The binder, an antibody Fv, covers a surface made mostly of β-strands, where aromatic and aliphatic side chains lie next to a stretch rich in glutamate and aspartate. This surface belongs to a chromo domain-containing protein from Gemmatimonadota, and the sequence used may be just one domain of it. All structures and outcomes here are computational predictions, not experimental measurements.

Target: MKDATLGGYIREHERPPAFEGRDGDSYTVEIITELSDEGTWCAYLFFLRWEGDEPIGHVESEYLVEAATEAAVRAEVGKLTLHEVRRVLDGLVSG

Starting design: VH: EVQLVESGGGLIQPGGSLRLSCVVSGFTVSSYSMSWIRQAPGKGLEWVSVIFVIGLIVYADSVKGRFTISRDSSQNTLYLQMNSLRAEDTAVYYCARRRRYKEAWGQGTLVTVSS VL: DIQMTQSPSPLSASVGDRVTITCQASQDRYIKVNWYQQKPGKAPKLLIHDTRKLQAGVPSRFSGSGSGTDFTFTISSLQPEDIATYYCQQEYGFKRTFGGGTKVEIK

Backbone model:
């Protein structure tokens, strides 16, 4: 059975996936794209931390992908498996 | 070239209202988390509000209920609507693009609340 | 909310001195801290984010460290152009609380 990807999960379920971080908190993830000051598109992950149904904080990754178009960086980050996304989150909340 | 230019400051009586604008260029206002920070004359920095890239909005307790942050992507502008102004709101107000490695600030606009 | 207590304030030092500024958080919340430099009449400039990571173009004499509730900003050899007020800022949750500032002056 093949690992689900971030992009595949969002398309299938029409919502962001949720994770439990190594800190024990619940997170949801969004792909953020931006046009850099250098004129290239970059993408990173924005994790929103939840306590029940209330957002209580966030963590953000470094830029993960750089490319010429927004569509390209979004698609490339969307290829991350959910396991890889979890590893990115755990690296941000390790302490 | 990234630029942030604040405007709309001025002299206002207590209880009055002002709307600050921050016109940005070199990036899209909705693509970044954006903040307002203020500095009273001769005093330190005080964070006022943030609108995160995902649309979540947070205020400092001192302004919650009186100030409203918003953005307009079509005009590439961040706003701060300030109501029920008090003397302690007197400050230079900065807008800032909030992103690791890519933080940028405007030059500020002075708001003076005085009788 | 997390309060940041910054010391010393003010600070006088000689050119070439090692300068150390500290910030103490009111709670241990896996906090990351930014450090800003502000010169009179200018907007603040971010020097260090994520407790220890230098912004591009920032001289290597500036450094940051710390964890838990105790965070330190260091200028290894003070230069005349480093005369400024320095602020820490916490990055936990959504709020970006600043310390009270440290004005660094030459003796």

The prefixes H: and L: mark the binder's heavy and light chains, and residues without a prefix belong to the target. Numbering runs sequentially along each chain and follows no antibody scheme. Each candidate is made from, and compared with, the best design so far, called the reference.

The first candidate is H:L56V + L:F94R. In the starting design, H:L56 in CDR-H2 only grazes L48, while L:F94 in CDR-L3 lies across L48, P55, I56, G57 and H58. The pair ranks far worse and is discarded. The calculation yields no reliable binding mode, so there are no new contacts to describe. Placing a charged arginine on a largely nonpolar patch is a plausible cause, but the shorter valine may also contribute, and this candidate cannot separate them.

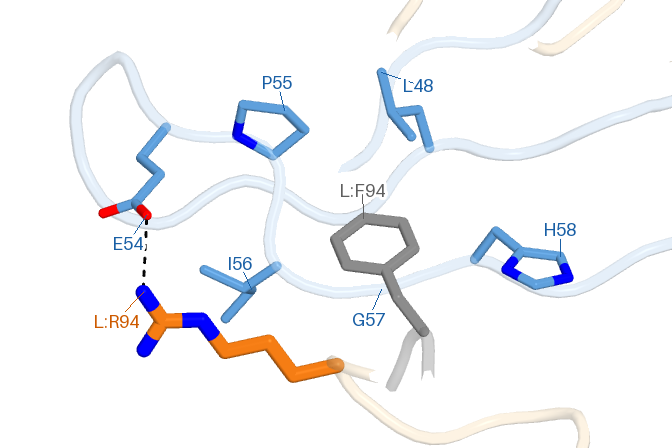
L:F94R beside target residues L48, E54 and P55 to H58, with the old side chain in gray, the new one in orange and the target's residues in blue. Throughout, dashed lines are the polar contacts of just the one model drawn; a bond that most other predictions lack is treated as absent in the text.

L:F94L alters the same phenylalanine on its own, again at the patch formed by L48 and P55 to H58. The mutation is predicted to boost binding, and the candidate becomes the reference. Leucine stays against P55, I56 and G57 but no longer reaches L48 or H58. Elsewhere, H:R99 gains a salt bridge with E34 and loses its hydrogen bond to the S61 backbone, and H:Y32 loses its hydrogen bond to E34. A smaller side chain that is still hydrophobic may settle more easily against this stretch than a rigid ring.

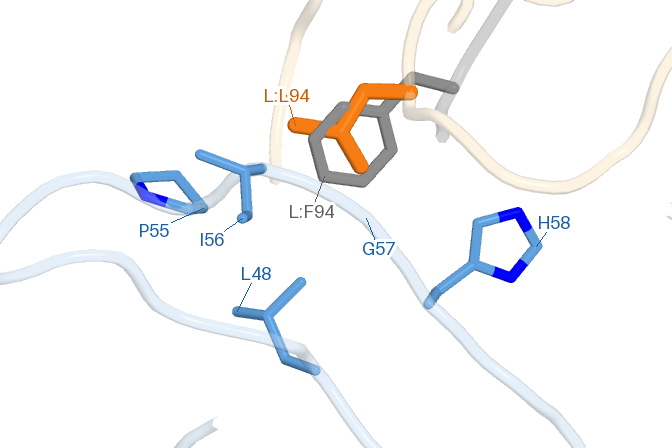
L:F94L shown with L48, P55, I56, G57 and H58 of the target.

In CDR-H2, H:F52Y adds a hydroxyl to a ring that rests on F46 and H58. This candidate ranks better and takes over as the reference. Tyrosine keeps the same partners, so the contacts at this stage do not explain the gain. It may be that the hydroxyl suits the polar ring of H58 while the aromatic packing is preserved.

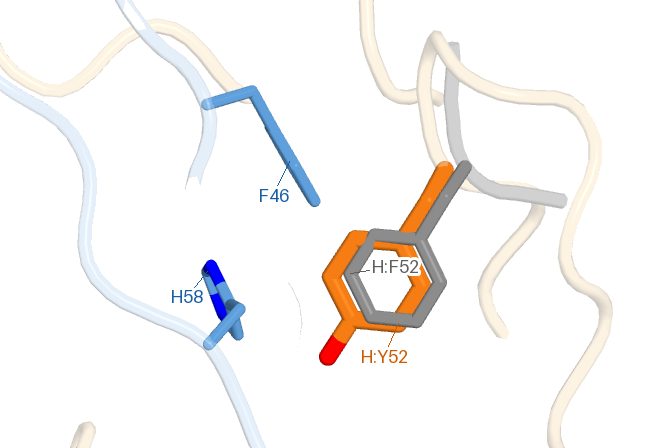
H:F52Y with the target's F46 and H58.

H:L56T replaces a leucine that, in the current reference, leans on P55. The calculation strongly disfavors the change, and leucine is kept. Threonine still contacts P55, but the interface shifts at a distance. H:R100 trades its salt bridge with E62 for one with E60, H:K102 pairs with D37, H:R99 leaves Y44, and L:Y30 leaves D23. A short, β-branched, polar residue probably supports the fit less well than leucine. The earlier candidate carrying valine here is consistent with that reading, though it had a second mutation.

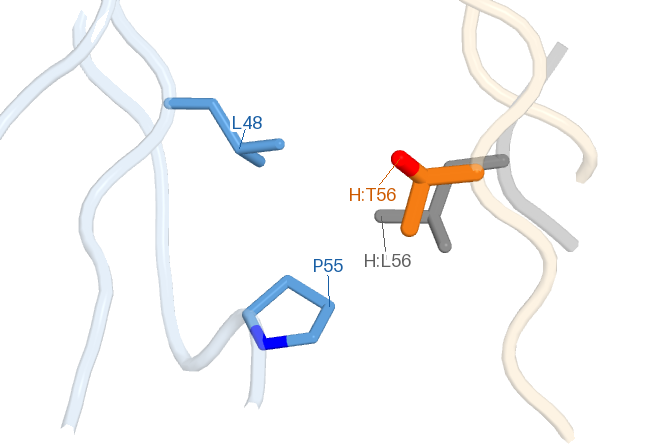
H:L56T next to target residues L48 and P55.

L:L94G removes the side chain that covers P55, I56 and G57. It is predicted to be severely damaging and is not retained. No dependable model of the complex emerges. Glycine offers almost no nonpolar surface and makes the backbone more flexible, and either effect could undermine the hold of CDR-L3 on this patch.

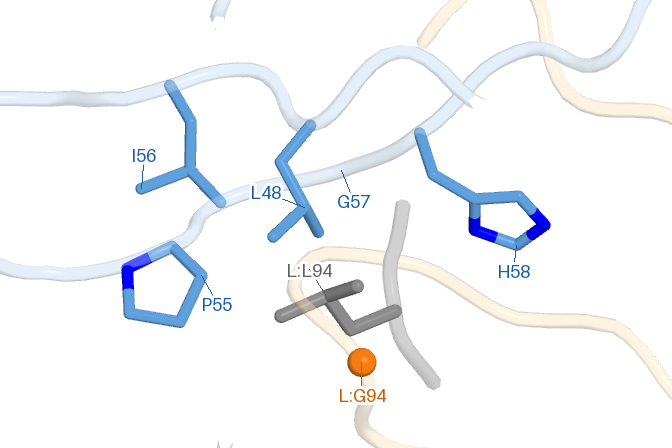
L:L94G facing L48 and the target segment from P55 to H58.

In CDR-L1, L:Y30F takes the hydroxyl off a tyrosine in contact with D23. The ranking is essentially unchanged, so the reference stands. Phenylalanine meets D23 as tyrosine did, which suggests that the hydroxyl contributes little.

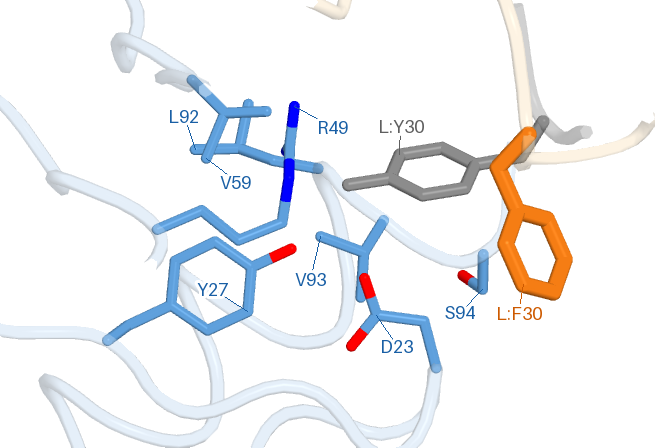
L:Y30F amid target residues D23, Y27, R49, V59, L92, V93 and S94.

L:L94Y puts a phenolic ring in place of the leucine on P55, I56 and G57. The candidate ranks far below the reference and is dropped, and the calculation cannot place the Fv on the target with confidence. Because phenylalanine was accommodated here in the starting design, aromaticity alone is an unlikely cause. The added hydroxyl may make the side chain too long, or may be buried without a partner.

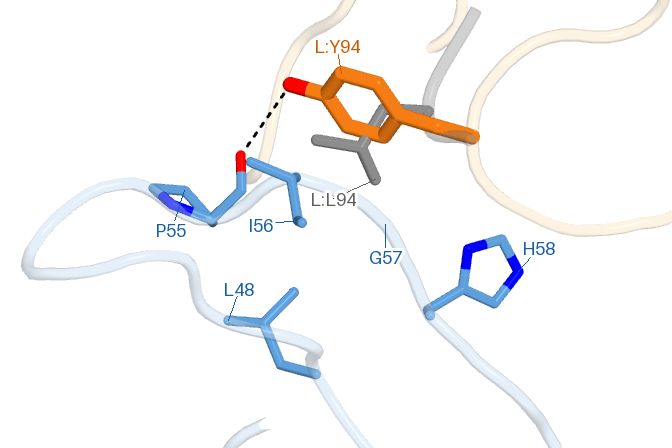
L:L94Y alongside the target's L48, P55, I56, G57 and H58.

L:Y92D changes a CDR-L3 tyrosine that lies against R49 and also hydrogen-bonds to it through its backbone. The mutation is predicted to be tolerated, with no real gain, and tyrosine stays. Aspartate gives up the R49 contacts and forms no salt bridge with that arginine. Its main chain instead bonds to the main chain of H58, and H:R100 gains a hydrogen bond to the S61 backbone. The new interactions may roughly offset the lost ones.

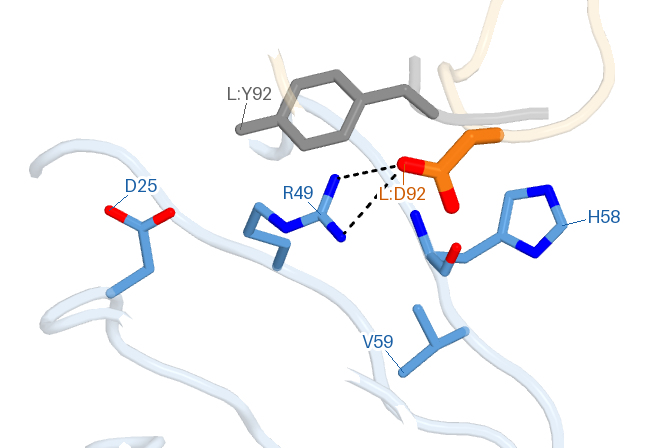
L:Y92D with target residues D25, R49, H58 and V59.

In CDR-H3, H:R100Q neutralizes an arginine that forms a salt bridge with E62 and a hydrogen bond to the E60 backbone. The change is predicted to be advantageous and enters the reference. Glutamine hydrogen-bonds to the S61 backbone and rests against E62. The salt bridge is evidently dispensable in the model, perhaps because L:K53 is also placed to pair with E62. Removing a charge from a loop crowded with arginine and lysine may additionally ease repulsion within the binder.

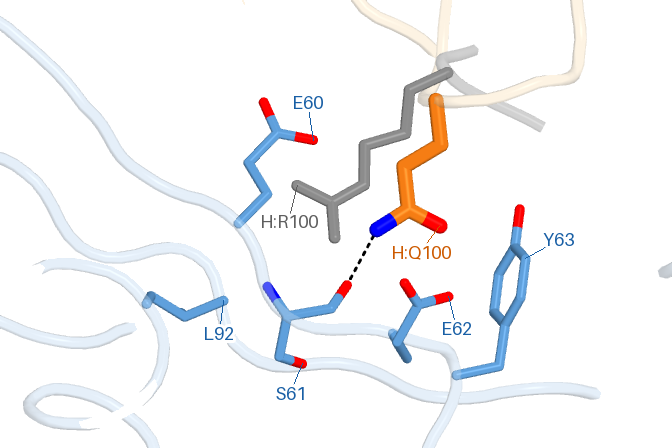
H:R100Q near E60, S61, E62, Y63 and L92 of the target.

L:R29Y exchanges a CDR-L1 arginine, salt-bridged to D25, for an aromatic residue. This is predicted to diminish binding, so arginine remains. Tyrosine finds no lasting partner on the target. The likely reason is that the ion pair is lost and a bulky, largely nonpolar group is left beside an acidic residue with nothing gained in return.

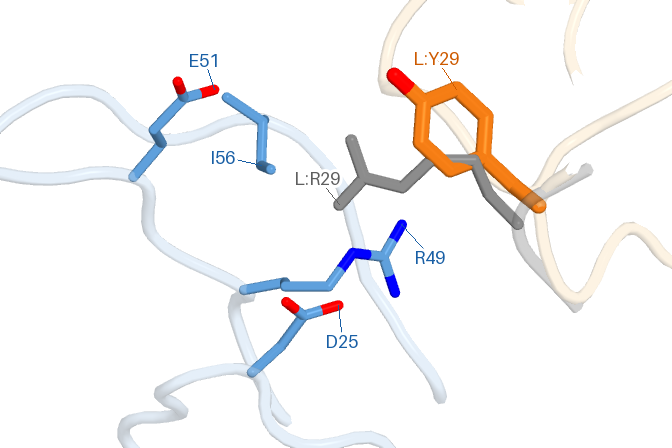
L:R29Y with the target's D25, R49, E51 and I56.

Further along CDR-L1, L:K32Y replaces a lysine that only brushes the target's L92. The calculation has no clear preference, and the mutation is not adopted. Tyrosine makes equally marginal contact with L92. The position seems too peripheral for this exchange of charge for aromatic bulk to matter.

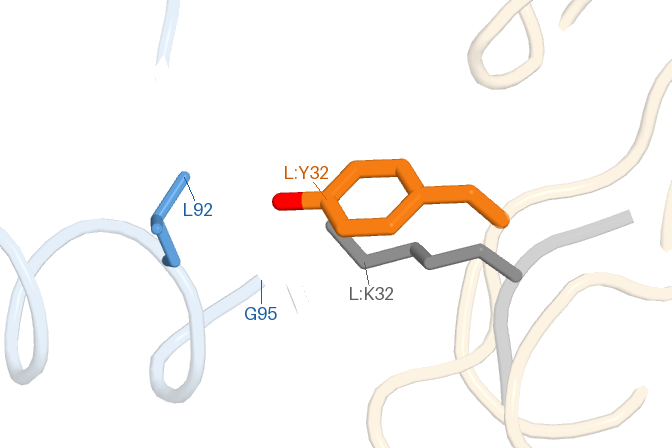
L:K32Y beside target residues L92 and G95.

The next candidate is H:R98M + L:Y30I. H:R98 in CDR-H3 has no persistent contact with the target, and L:Y30 lies against D23. Together the mutations are favored by the calculation, and both pass into the reference. H:M98 also stays clear of the target, L:I30 now contacts the C-terminal G95, and H:R99 gains a hydrogen bond to Y63. Methionine may help by removing another crowded charge from CDR-H3, and isoleucine may fit better by the end of the target's helix. Neither is tested alone, so the gain belongs to the pair.

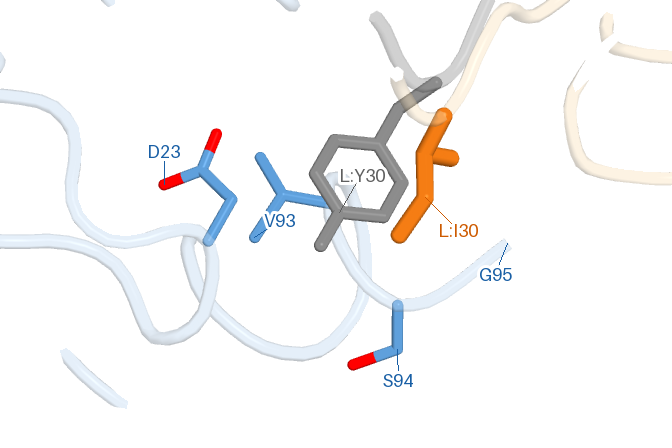
The L:Y30I mutation with D23, V93, S94 and G95 of the target.

L:L94M modifies a leucine that by now covers P55, I56, G57 and H58 and shares a main-chain hydrogen bond with I56. The candidate ranks level with the reference, which keeps leucine. Methionine preserves the hydrogen bond and the contacts with P55, I56 and G57, and reaches L48 in place of H58. A flexible nonpolar chain of similar volume appears to serve this patch equally well.

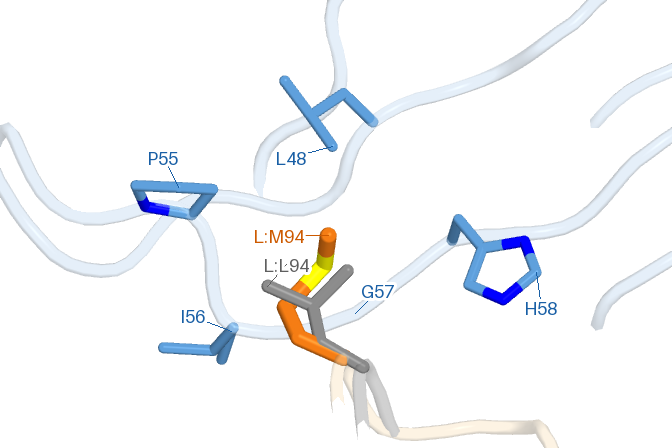
L:L94M against target residues L48 and P55 to H58.

L:R29N substitutes a small, neutral amide for the arginine paired with D25. It is predicted to be tolerated but brings no advantage, and it is not carried forward. Asparagine does not hold on to the target, and the main-chain hydrogen bond between L:L94 and I56 also disappears. Losing the salt bridge therefore cannot by itself explain the result with tyrosine. A polar residue may simply be comfortable in this part of the loop, even without a partner.

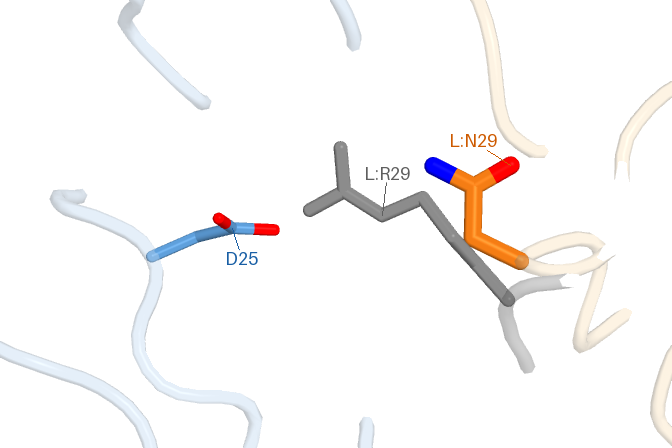
L:R29N and the target's D25.

L:R29I places a branched hydrophobic residue at the same site, where arginine bridges to D25. The candidate ranks worse and is set aside. Isoleucine makes no stable contact with the target, and CDR-L3 loses the backbone hydrogen bonds from L:Y92 to R49 and from L:L94 to I56. Taken with tyrosine and asparagine, this suggests that the position prefers a hydrophilic side chain and that a hydrophobic one may unsettle the neighboring loop.

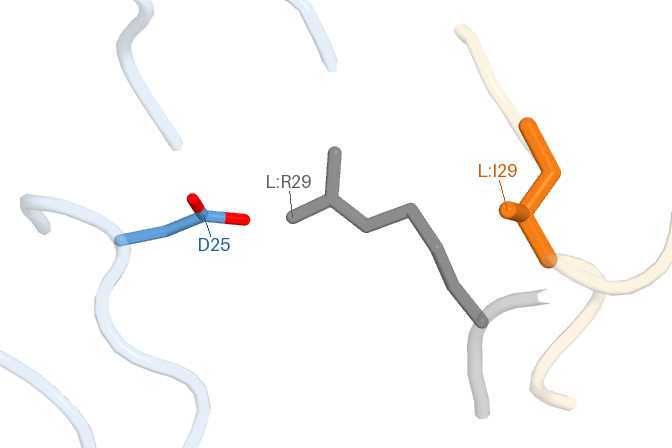
L:R29I shown with target residue D25.

The best design overall carries H:F52Y + H:R98M + H:R100Q + L:Y30I + L:F94L. It ranks far better than the starting design, and its interface is predicted with confidence.

Final design: VH: EVQLVESGGGLIQPGGSLRLSCVVSGFTVSSYSMSWIRQAPGKGLEWVSVIYVIGLIVYADSVKGRFTISRDSSQNTLYLQMNSLRAEDTAVYYCARMRQYKEAWGQGTLVTVSS VL: DIQMTQSPSPLSASVGDRVTITCQASQDRIIKVNWYQQKPGKAPKLLIHDTRKLQAGVPSRFSGSGSGTDFTFTISSLQPEDIATYYCQQEYGLKRTFGGGTKVEIK

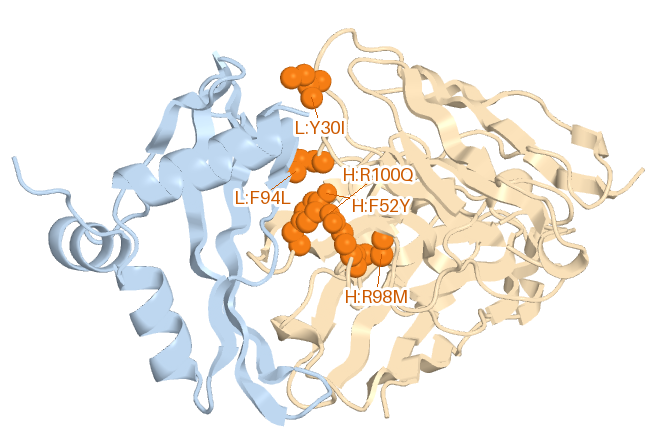
The whole final complex, with the target in pale blue, the binder in pale orange and the side chains that differ from the start as orange spheres.

On this target, the predictions favor nonpolar coverage of the strands. L:94 is the most demanding position tested and suits a medium-sized hydrophobic side chain, leucine or methionine, over P55, I56 and G57. H:52 favors tyrosine, which in the final model lies on F46 and H58 and also hydrogen-bonds to H58. Leucine is preferred at H:56, next to P55. H:V53 and H:I54 complete the cover over I32, F46 and L48, although they are never varied.

Around this core, the final model pairs basic residues with acidic ones: H:R97 with D37, H:R99 with E60, H:K102 with E34, L:K53 with E62 and L:R29 with D25. Of these, only L:29 is tested, and it accepts arginine or asparagine. More positive charge is not always favored, since glutamine outranks arginine at H:100, and methionine at H:98 is advantageous in combination with isoleucine at L:30. L:32 and L:92 tolerate the substitutions tried. The predictions argue against glycine or tyrosine at L:94, threonine at H:56, the combination H:L56V + L:F94R, and bulky hydrophobic residues at L:29.